Mutational analysis of a nanobody designed against an MJ1316 domain protein

The target was an MJ1316 RNA cyclic group end recognition domain-containing protein from the TACK group: MKKAKVGSLVKNNTIAGILNKIKWSGEDLRSYAIVVVDRVSPTGIKEIPLSNNIAIKKDRLVVNEKVVIPIHRVVAVKKDGEVIWSRKTV

The starting binder was a 118-residue nanobody: EVQLQESGGGLVQAGGSLRLSCAASGSLFGFLNMGWYRQAPGKQREVVAVIYSYGDTKYVDSVKGRFTISRDNAKNTVYLQMNSLKPEDTAVYYCNVDGSSRSGLAEWGKGTLVTVSS

Backbone model:
């Protein structure tokens, strides 16, 4: 089980760890998505399912070997449509 | 999904002021672009103002200089300060996430009625 043990999953400096734990958990990645800031989107955010090919680096994600997303732009992780981790604002 | 509730409408004389509030739910509010919209009887809903998550704002020309959109991310709230109100500003006012009708992030609320008398 990759869920946080004390309180919620912790701050953005552990997001690479959280995502790697999910990927190695054996759970169905189709049930997970990340939410990133996206200034092109009218809403300001974009969801990216973890079923995509996502390479997790220390400081960035590479989606489908093509799109690079700085890891600090990840603002939430969802499971089955529910936010299980989110970055704090102001 | 984001839940939205508008308040602050009422009856006001032309030249008066009102401040509308929009209470929003959810942990993602601070990252969302938010807007105020209005619908007069028999007309289509139109955008009034947008505030982006990064702070920039845009207004329809008819309200520039009179209306100010703002947000308080700690309170999950968007505001519309309406000054120098005119009878043509009479409408039901709604808040929503910008682009939400396509994304399904939020349903429209009931809105708040603003009536400006001459």
């Amino acid at each position: 089980m990759k869920k946080a043990k004390v309180g919620s999953l912790v701050k953005n400096n552990t997001i690479a760890g959280i995502l790697n734990k999910i990927k190695w958990s054996g759970e169905d990645l189709r049930s997970y998505a990340i939410v990133v800031v996206d200034r092109v989107s009218p809403t300001g955010i974009k969801e990216i399912p973890l079923s995509n090919n996502i390479a997790i680096k220390k400081d960035r994600l590479v989606v489908n070997e093509k799109v690079v997303i700085p890891i600090h732009r990840v603002v939430a992780v969802k499971k089955d449509g529910e936010v299980i981790w989110s970055r704090k604002t102001v | 999904e984001v839940q939205l509730q508008e308040s602050g409408g009422g009856l006001v004389q032309a030249g008066g002021s009102l401040r509308l509030s929009c209470a929003a739910s959810g942990s993602l509010f601070g990252f969302l672009n938010m807007g105020w919209y209005r619908q007069a009887p028999g007309k289509q809903r139109e955008v009034v103002a947008v505030i982006y998550s990064y702070g920039d704002t845009k207004y329809v020309d008819s309200v520039k200089g009179r209306f100010t959109i703002s947000r308080d991310n700690a309170k999950n709230t968007v505001y519309l300060q309406m000054n120098s109100l005119k009878p043509e500003d009479t409408a039901v006012y709604y808040c929503n996430v910008d682009g939400s009708s396509r994304s399904g992030l939020a349903e429209w609320g009931k809105g708040t009625l603003v009536t400006v008398s001459s």

The site comprised a target loop from Asp38 to Gly44, neighbouring strands and the C-terminal tail. In the binder's CDR1, Phe31 lay against target Val75, Arg87 and Thr89, Leu32 met target Ile45, and Asn33 hydrogen-bonded to the target backbone at Pro42 and Thr43. CDR2 Tyr54 contacted target Arg39, while CDR3 covered target Pro42 and Thr43. Numbering was sequential along each chain. All structures and binding changes were computed, not measured. Each trial mutated the best design so far, termed the template.

The first trial, L32E/D98W, gave a far looser predicted hold than the template, and no reliable pose. Binder Leu32 had rested on target Ile45, and binder Asp98 on target Pro42. A carboxylate probably suited the isoleucine poorly, although the bulky tryptophan may also have interfered.

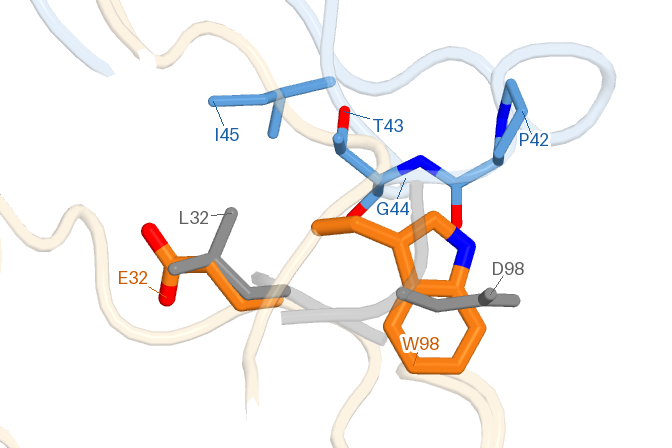
L32E/D98W overlaid on the template pose near target Pro42 and Ile45, with old side chains gray, new ones orange and target residues blue. Dashes in these pictures mark polar contacts in a single prediction; some don't hold up in repeat predictions, and the text doesn't count them.

With S27T/V97A, predicted affinity decreased sharply, and the binder could not be placed with confidence. CDR1 Ser27 had only grazed target Val83 and Ser86, whereas CDR3 Val97 had sat against target Thr43. Trimming that valine seemed the likelier cause.

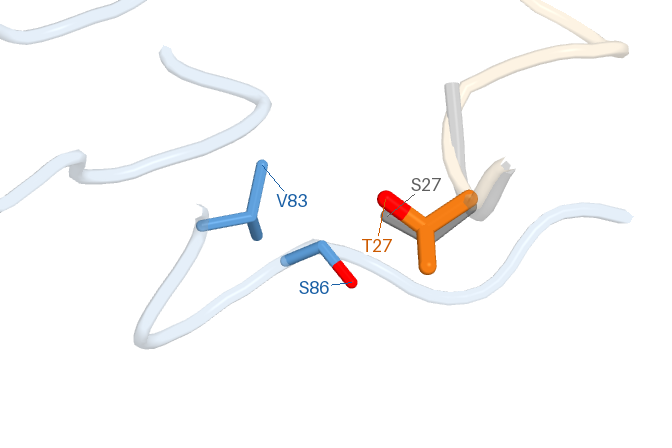
S27T on the template pose, beside target Val83 and Ser86.

Once F31V/L32N was made, the binder was expected to grip far more loosely, and its pose was uncertain. Valine offered less surface to target Val75, Arg87 and Thr89, and asparagine put a polar amide where leucine had met target Ile45. Either could have weakened the hydrophobic face of CDR1.

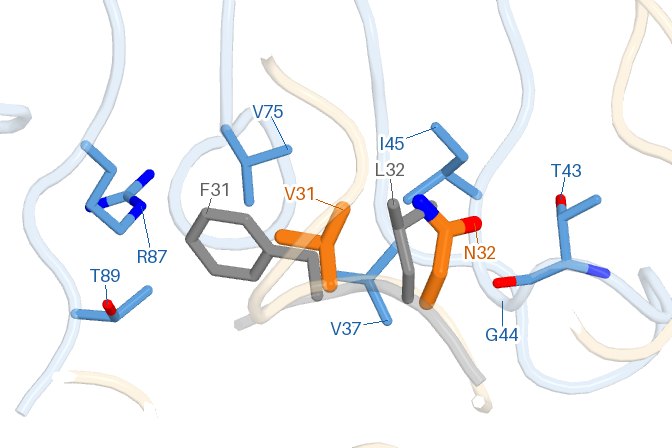
F31V/L32N on the template pose, near target Ile45, Val75, Arg87 and Thr89.

As a result of S27P/S53Y, predicted affinity was gained, and this variant became the template. Binder Pro27 settled against target Val83, which serine had only brushed. In CDR2, Ser53 had lacked a steady contact, but Tyr53 reached target Val37, Arg39 and Gly44. Both rings added nonpolar contact, so either may have contributed.

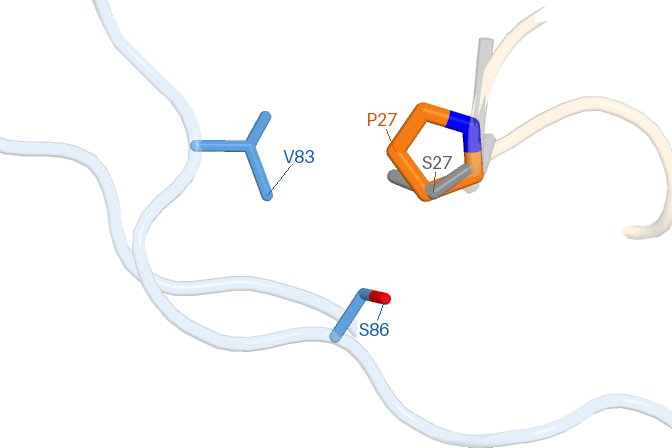
S27P beside target Val83 and Ser86.

Carrying F31L/Y54W, the binder was predicted to bind much more loosely, with no dependable pose. Binder Phe31, now also touching target Val37, had supplied a flat ring that leucine could not reproduce. Tryptophan may also have been too large where binder Tyr54 had met target Arg39.

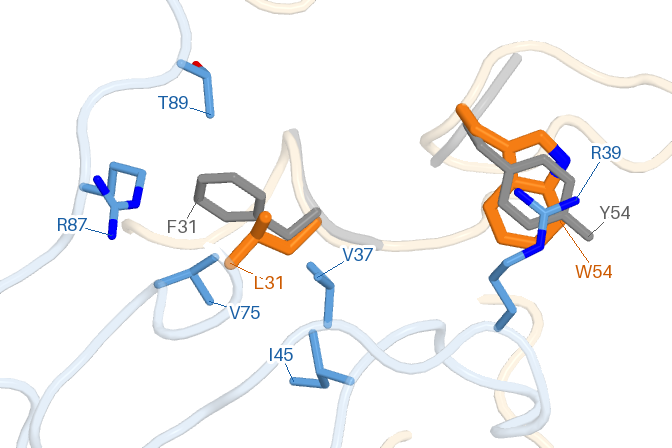
F31L/Y54W on the template pose, near target Val37, Arg39, Val75 and Arg87.

The F31G/L105R variant's modelled hold was far looser than the template's, and its placement was unresolved. Glycine removed the ring spanning target Val37, Val75, Arg87 and Thr89, probably leaving a gap. Arginine added charge where CDR3 Leu105 had leaned on target Thr43.

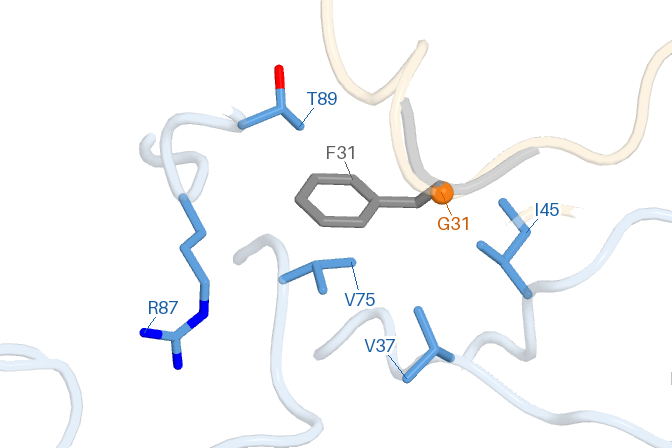
F31G on the template pose, among target Val37, Val75, Arg87 and Thr89.

For Y53E/S103D, computed affinity fell steeply and no credible pose emerged. CDR3 Ser103 had scarcely reached target Thr43, whereas binder Tyr53 had covered target Val37, Arg39 and Gly44. Exchanging that ring for a carboxylate was the more plausible liability.

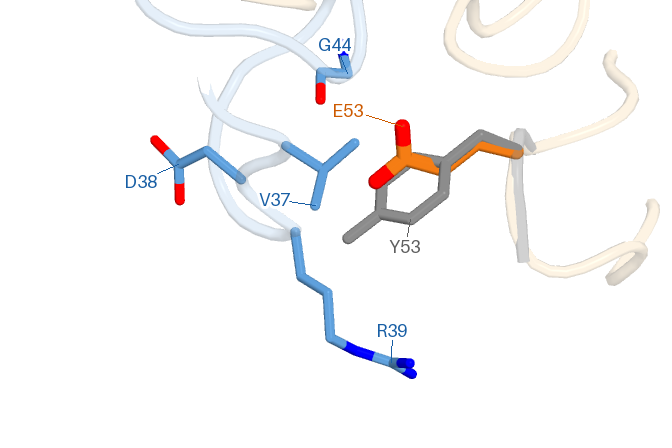
Y53E on the template pose, near target Val37, Arg39 and Gly44.

After D98K/G99A in CDR3, the binder was predicted to grip more tightly, and both mutations were carried forward. Binder Lys98 kept the aspartate's contact with target Pro42, and Ala99 rested on that proline where glycine had only skimmed the loop. Binder Leu105 also gained contact with target Ile45. Added aliphatic surface may have helped, though neither mutation was tested alone.

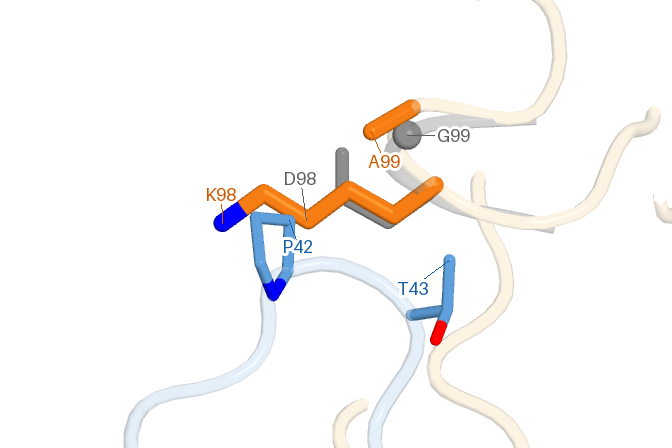
D98K/G99A beside target Pro42 and Thr43.

N33Y/S103G caused a large loss of predicted affinity and left the pose undetermined. Binder Asn33 had hydrogen-bonded to the backbone of target Pro42 and Thr43, a close fit that tyrosine probably could not keep. Binder Ser103 had little contact to lose.

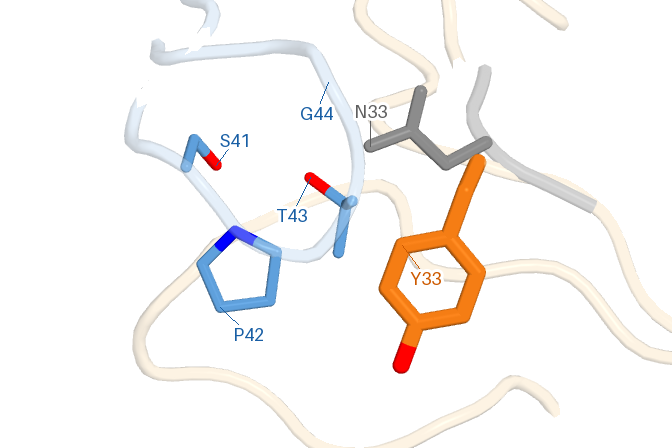
N33Y on the template pose, against target Ser41 to Gly44.

With L28D/Y54R in place, modelled binding was far looser and no trustworthy pose was found. Aspartate introduced charge where CDR1 Leu28 had met hydrophobic target Val83. Arginine replaced binder Tyr54 beside target Arg39, where like charges may have repelled.

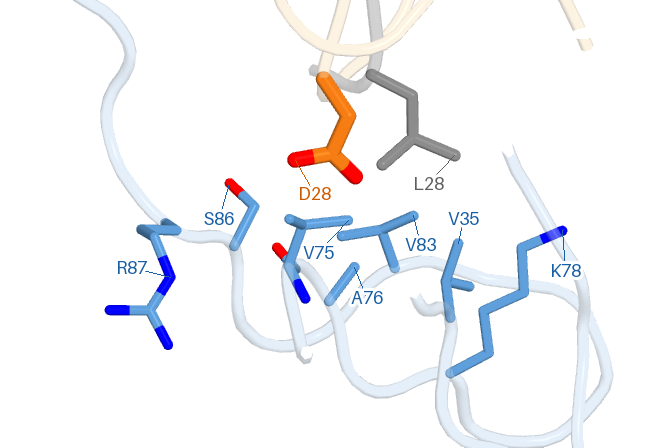
L28D on the template pose, near target Val35, Ala76, Lys78 and Val83.

Against the template, L32I/Y53E had a much weaker predicted hold. Binder Ile32 preserved the leucine's contact with target Ile45. Binder Glu53, however, only grazed target Val37 and Arg39, whereas tyrosine had covered these along with Asp38 and Gly44. Binder Phe31, Lys98 and Leu105 also lost contact with target Val37, Pro42 and Ile45, respectively. The tyrosine may therefore have helped seat the wider interface.

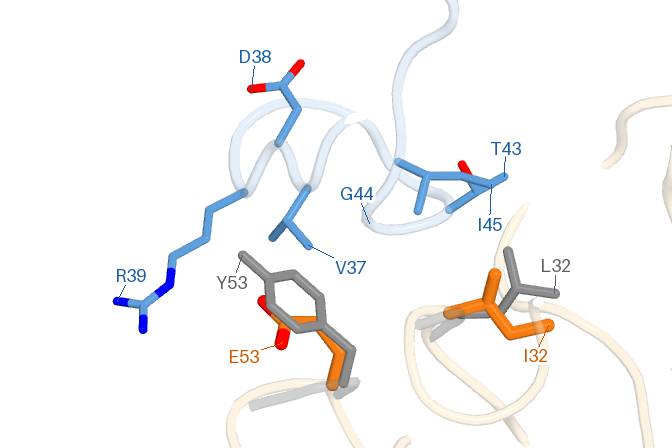
L32I/Y53E near target Val37, Arg39 and Ile45.

In the N33Y/Y53H trial, computed affinity decreased greatly and the binder had no reliable placement. Tyrosine at binder position 33 again risked crowding target Pro42 and Thr43. Histidine offered a smaller, more polar ring to the surface around target Val37, but its own effect could not be separated.

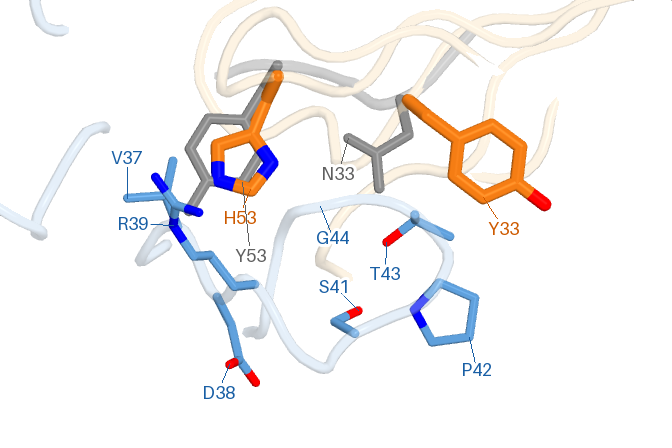
N33Y/Y53H on the template pose, near target Val37, Arg39, Pro42 and Thr43.

Once F31W/S103R was introduced, the expected grip was looser than the template's. Binder Trp31 retained the phenylalanine's contacts with target Val37, Val75, Arg87 and Thr89 and added a hydrogen bond to the Arg87 backbone. Binder Arg103 lost the serine's marginal contact with target Thr43. These contacts did not explain the decline.

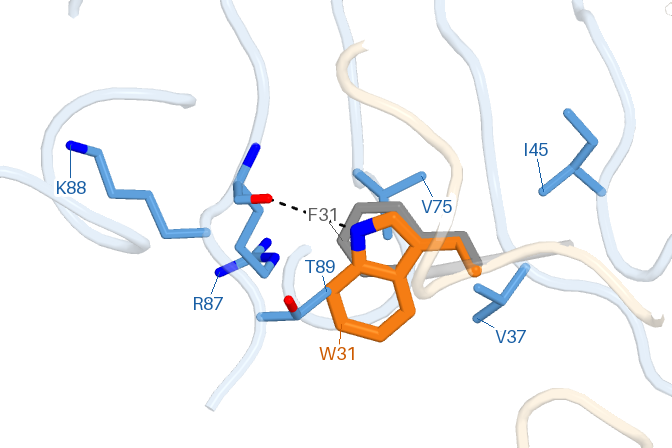
F31W among target Val37, Val75, Arg87 and Thr89.

As a result of N33E/L105W, much predicted affinity was lost, along with any clear pose. The glutamate side chain could not donate a hydrogen bond to the backbone of target Pro42 as asparagine could. Tryptophan may also have crowded target Thr43 and Ile45, where binder Leu105 had fitted.

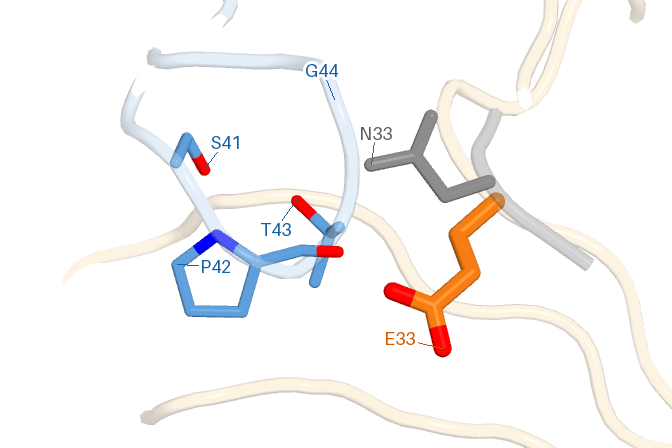
N33E on the template pose, against target Ser41 to Gly44.

With G30P/A99G, the binder was predicted to bind more tightly, and this variant became the template. CDR1 Pro30 lay against target Thr89, which glycine had hardly reached, and may also have stiffened the loop. Binder position 99 reverted to glycine and only skimmed target Pro42 and Thr43, suggesting that the alanine's contact was dispensable.

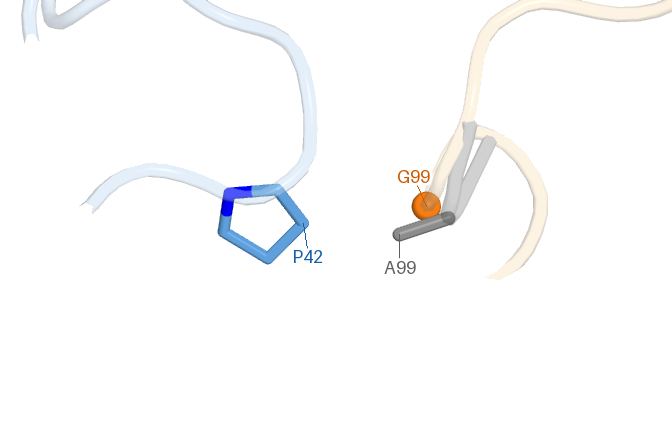
A99G beside target Pro42.

The V97R/G99W variant's computed hold was far looser. Binder Arg97 made no steady contact where valine had met target Thr43, and binder Leu105 lost that threonine too. Despite its size, binder Trp99 only brushed target Pro42. The larger side chains probably displaced CDR3 from the target loop.

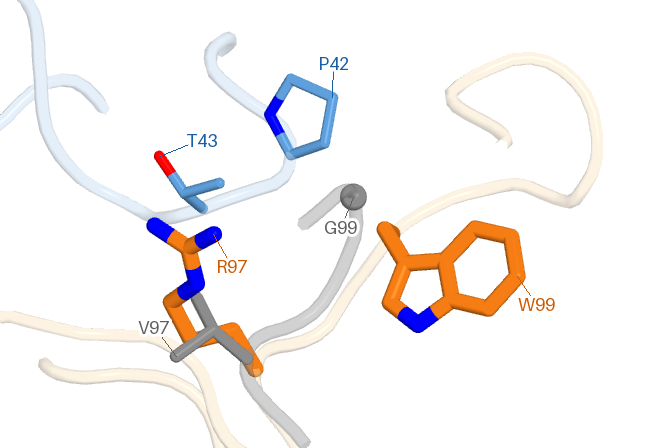
V97R/G99W near target Pro42 and Thr43.

For N33L/Y53K, predicted affinity dropped sharply and the pose was unresolved. Leucine resembled binder Asn33 in size but lacked an amide to bond with target Pro42. Lysine replaced the ring of binder Tyr53 with a positive charge near target Arg39. Both changes were plausible liabilities.

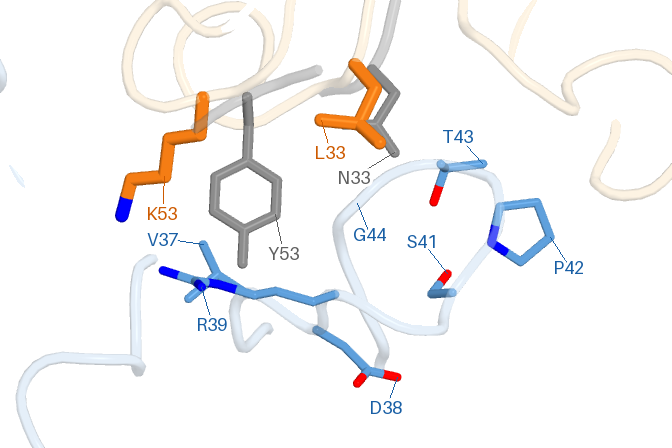
N33L/Y53K on the template pose, near target Val37, Arg39, Pro42 and Thr43.

After Y53Q/L105Y, the binder was expected to grip much more loosely. Binder Gln53 kept contact with target Val37 and hydrogen-bonded to the Gly44 backbone, but lost the tyrosine's packing against Asp38 and Arg39. Binder Tyr105 met target Ile45, whereas leucine had met Thr43. The new bond apparently did not offset the reduced coverage of the loop.

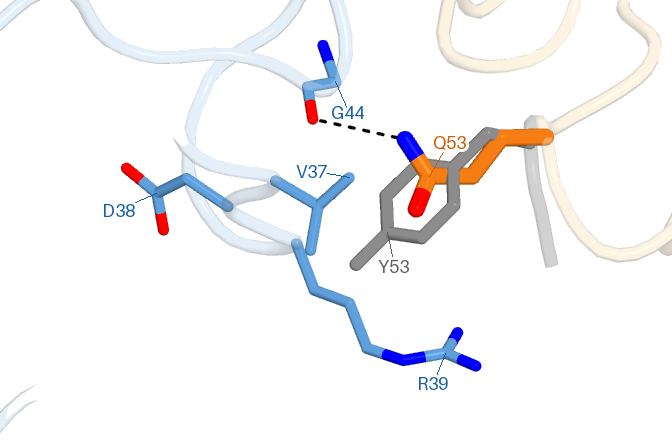
Y53Q near target Val37, Asp38, Arg39 and Gly44.

N33Q/Y54E led to a large loss of predicted affinity. Binder Gln33 kept the asparagine's interactions, bonded to the backbone of target Ser41 and touched target Gly44. Binder Glu54 replaced aromatic packing on target Arg39 with a salt bridge, and binder Tyr52 and Asp56 also engaged that arginine. Binder Lys98 gained a backbone hydrogen bond with target Thr43, while binder Tyr53 lost target Gly44. The contacts did not account for the result, although burying more polar groups may have been costly.

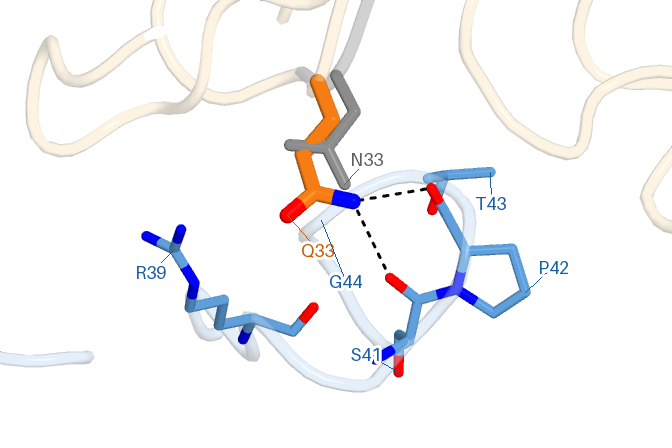
N33Q near target Arg39 and Ser41 to Gly44.

The best design carried S27P/G30P/S53Y/D98K and was predicted to bind far more tightly than the starting nanobody, with a confidently modelled interface: EVQLQESGGGLVQAGGSLRLSCAASGPLFPFLNMGWYRQAPGKQREVVAVIYYYGDTKYVDSVKGRFTISRDNAKNTVYLQMNSLKPEDTAVYYCNVKGSSRSGLAEWGKGTLVTVSS

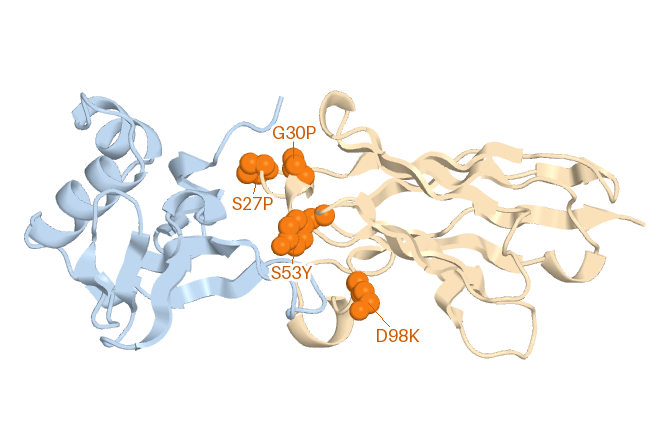
The final complex, with the target pale blue, the binder pale orange and side chains differing from the start as orange spheres.

Overall, the predictions favored a binder that enclosed the target loop and covered the adjacent hydrophobic strands. In CDR1, this meant Pro27 and Leu28 on target Val83, Pro30 on target Thr89, Phe31 across target Val37, Val75, Arg87 and Thr89, and Leu32 on target Ile45. The short amide of binder Asn33 suited the loop backbone. In CDR2, aromatic Tyr53 and Tyr54 were favored around target Arg39. In CDR3, medium-sized aliphatic Val97 and Leu105 met target Thr43, with Lys98 on target Pro42.

The predictions disfavored variants that replaced binder Phe31, Asn33 or either of those tyrosines, put polar groups at positions 28 or 32, shrank Val97, or enlarged positions 97 or 105. Extra hydrogen bonds and salt bridges did not by themselves bring better predicted binding. Because every trial paired two mutations, these preferences for single positions remained inferences.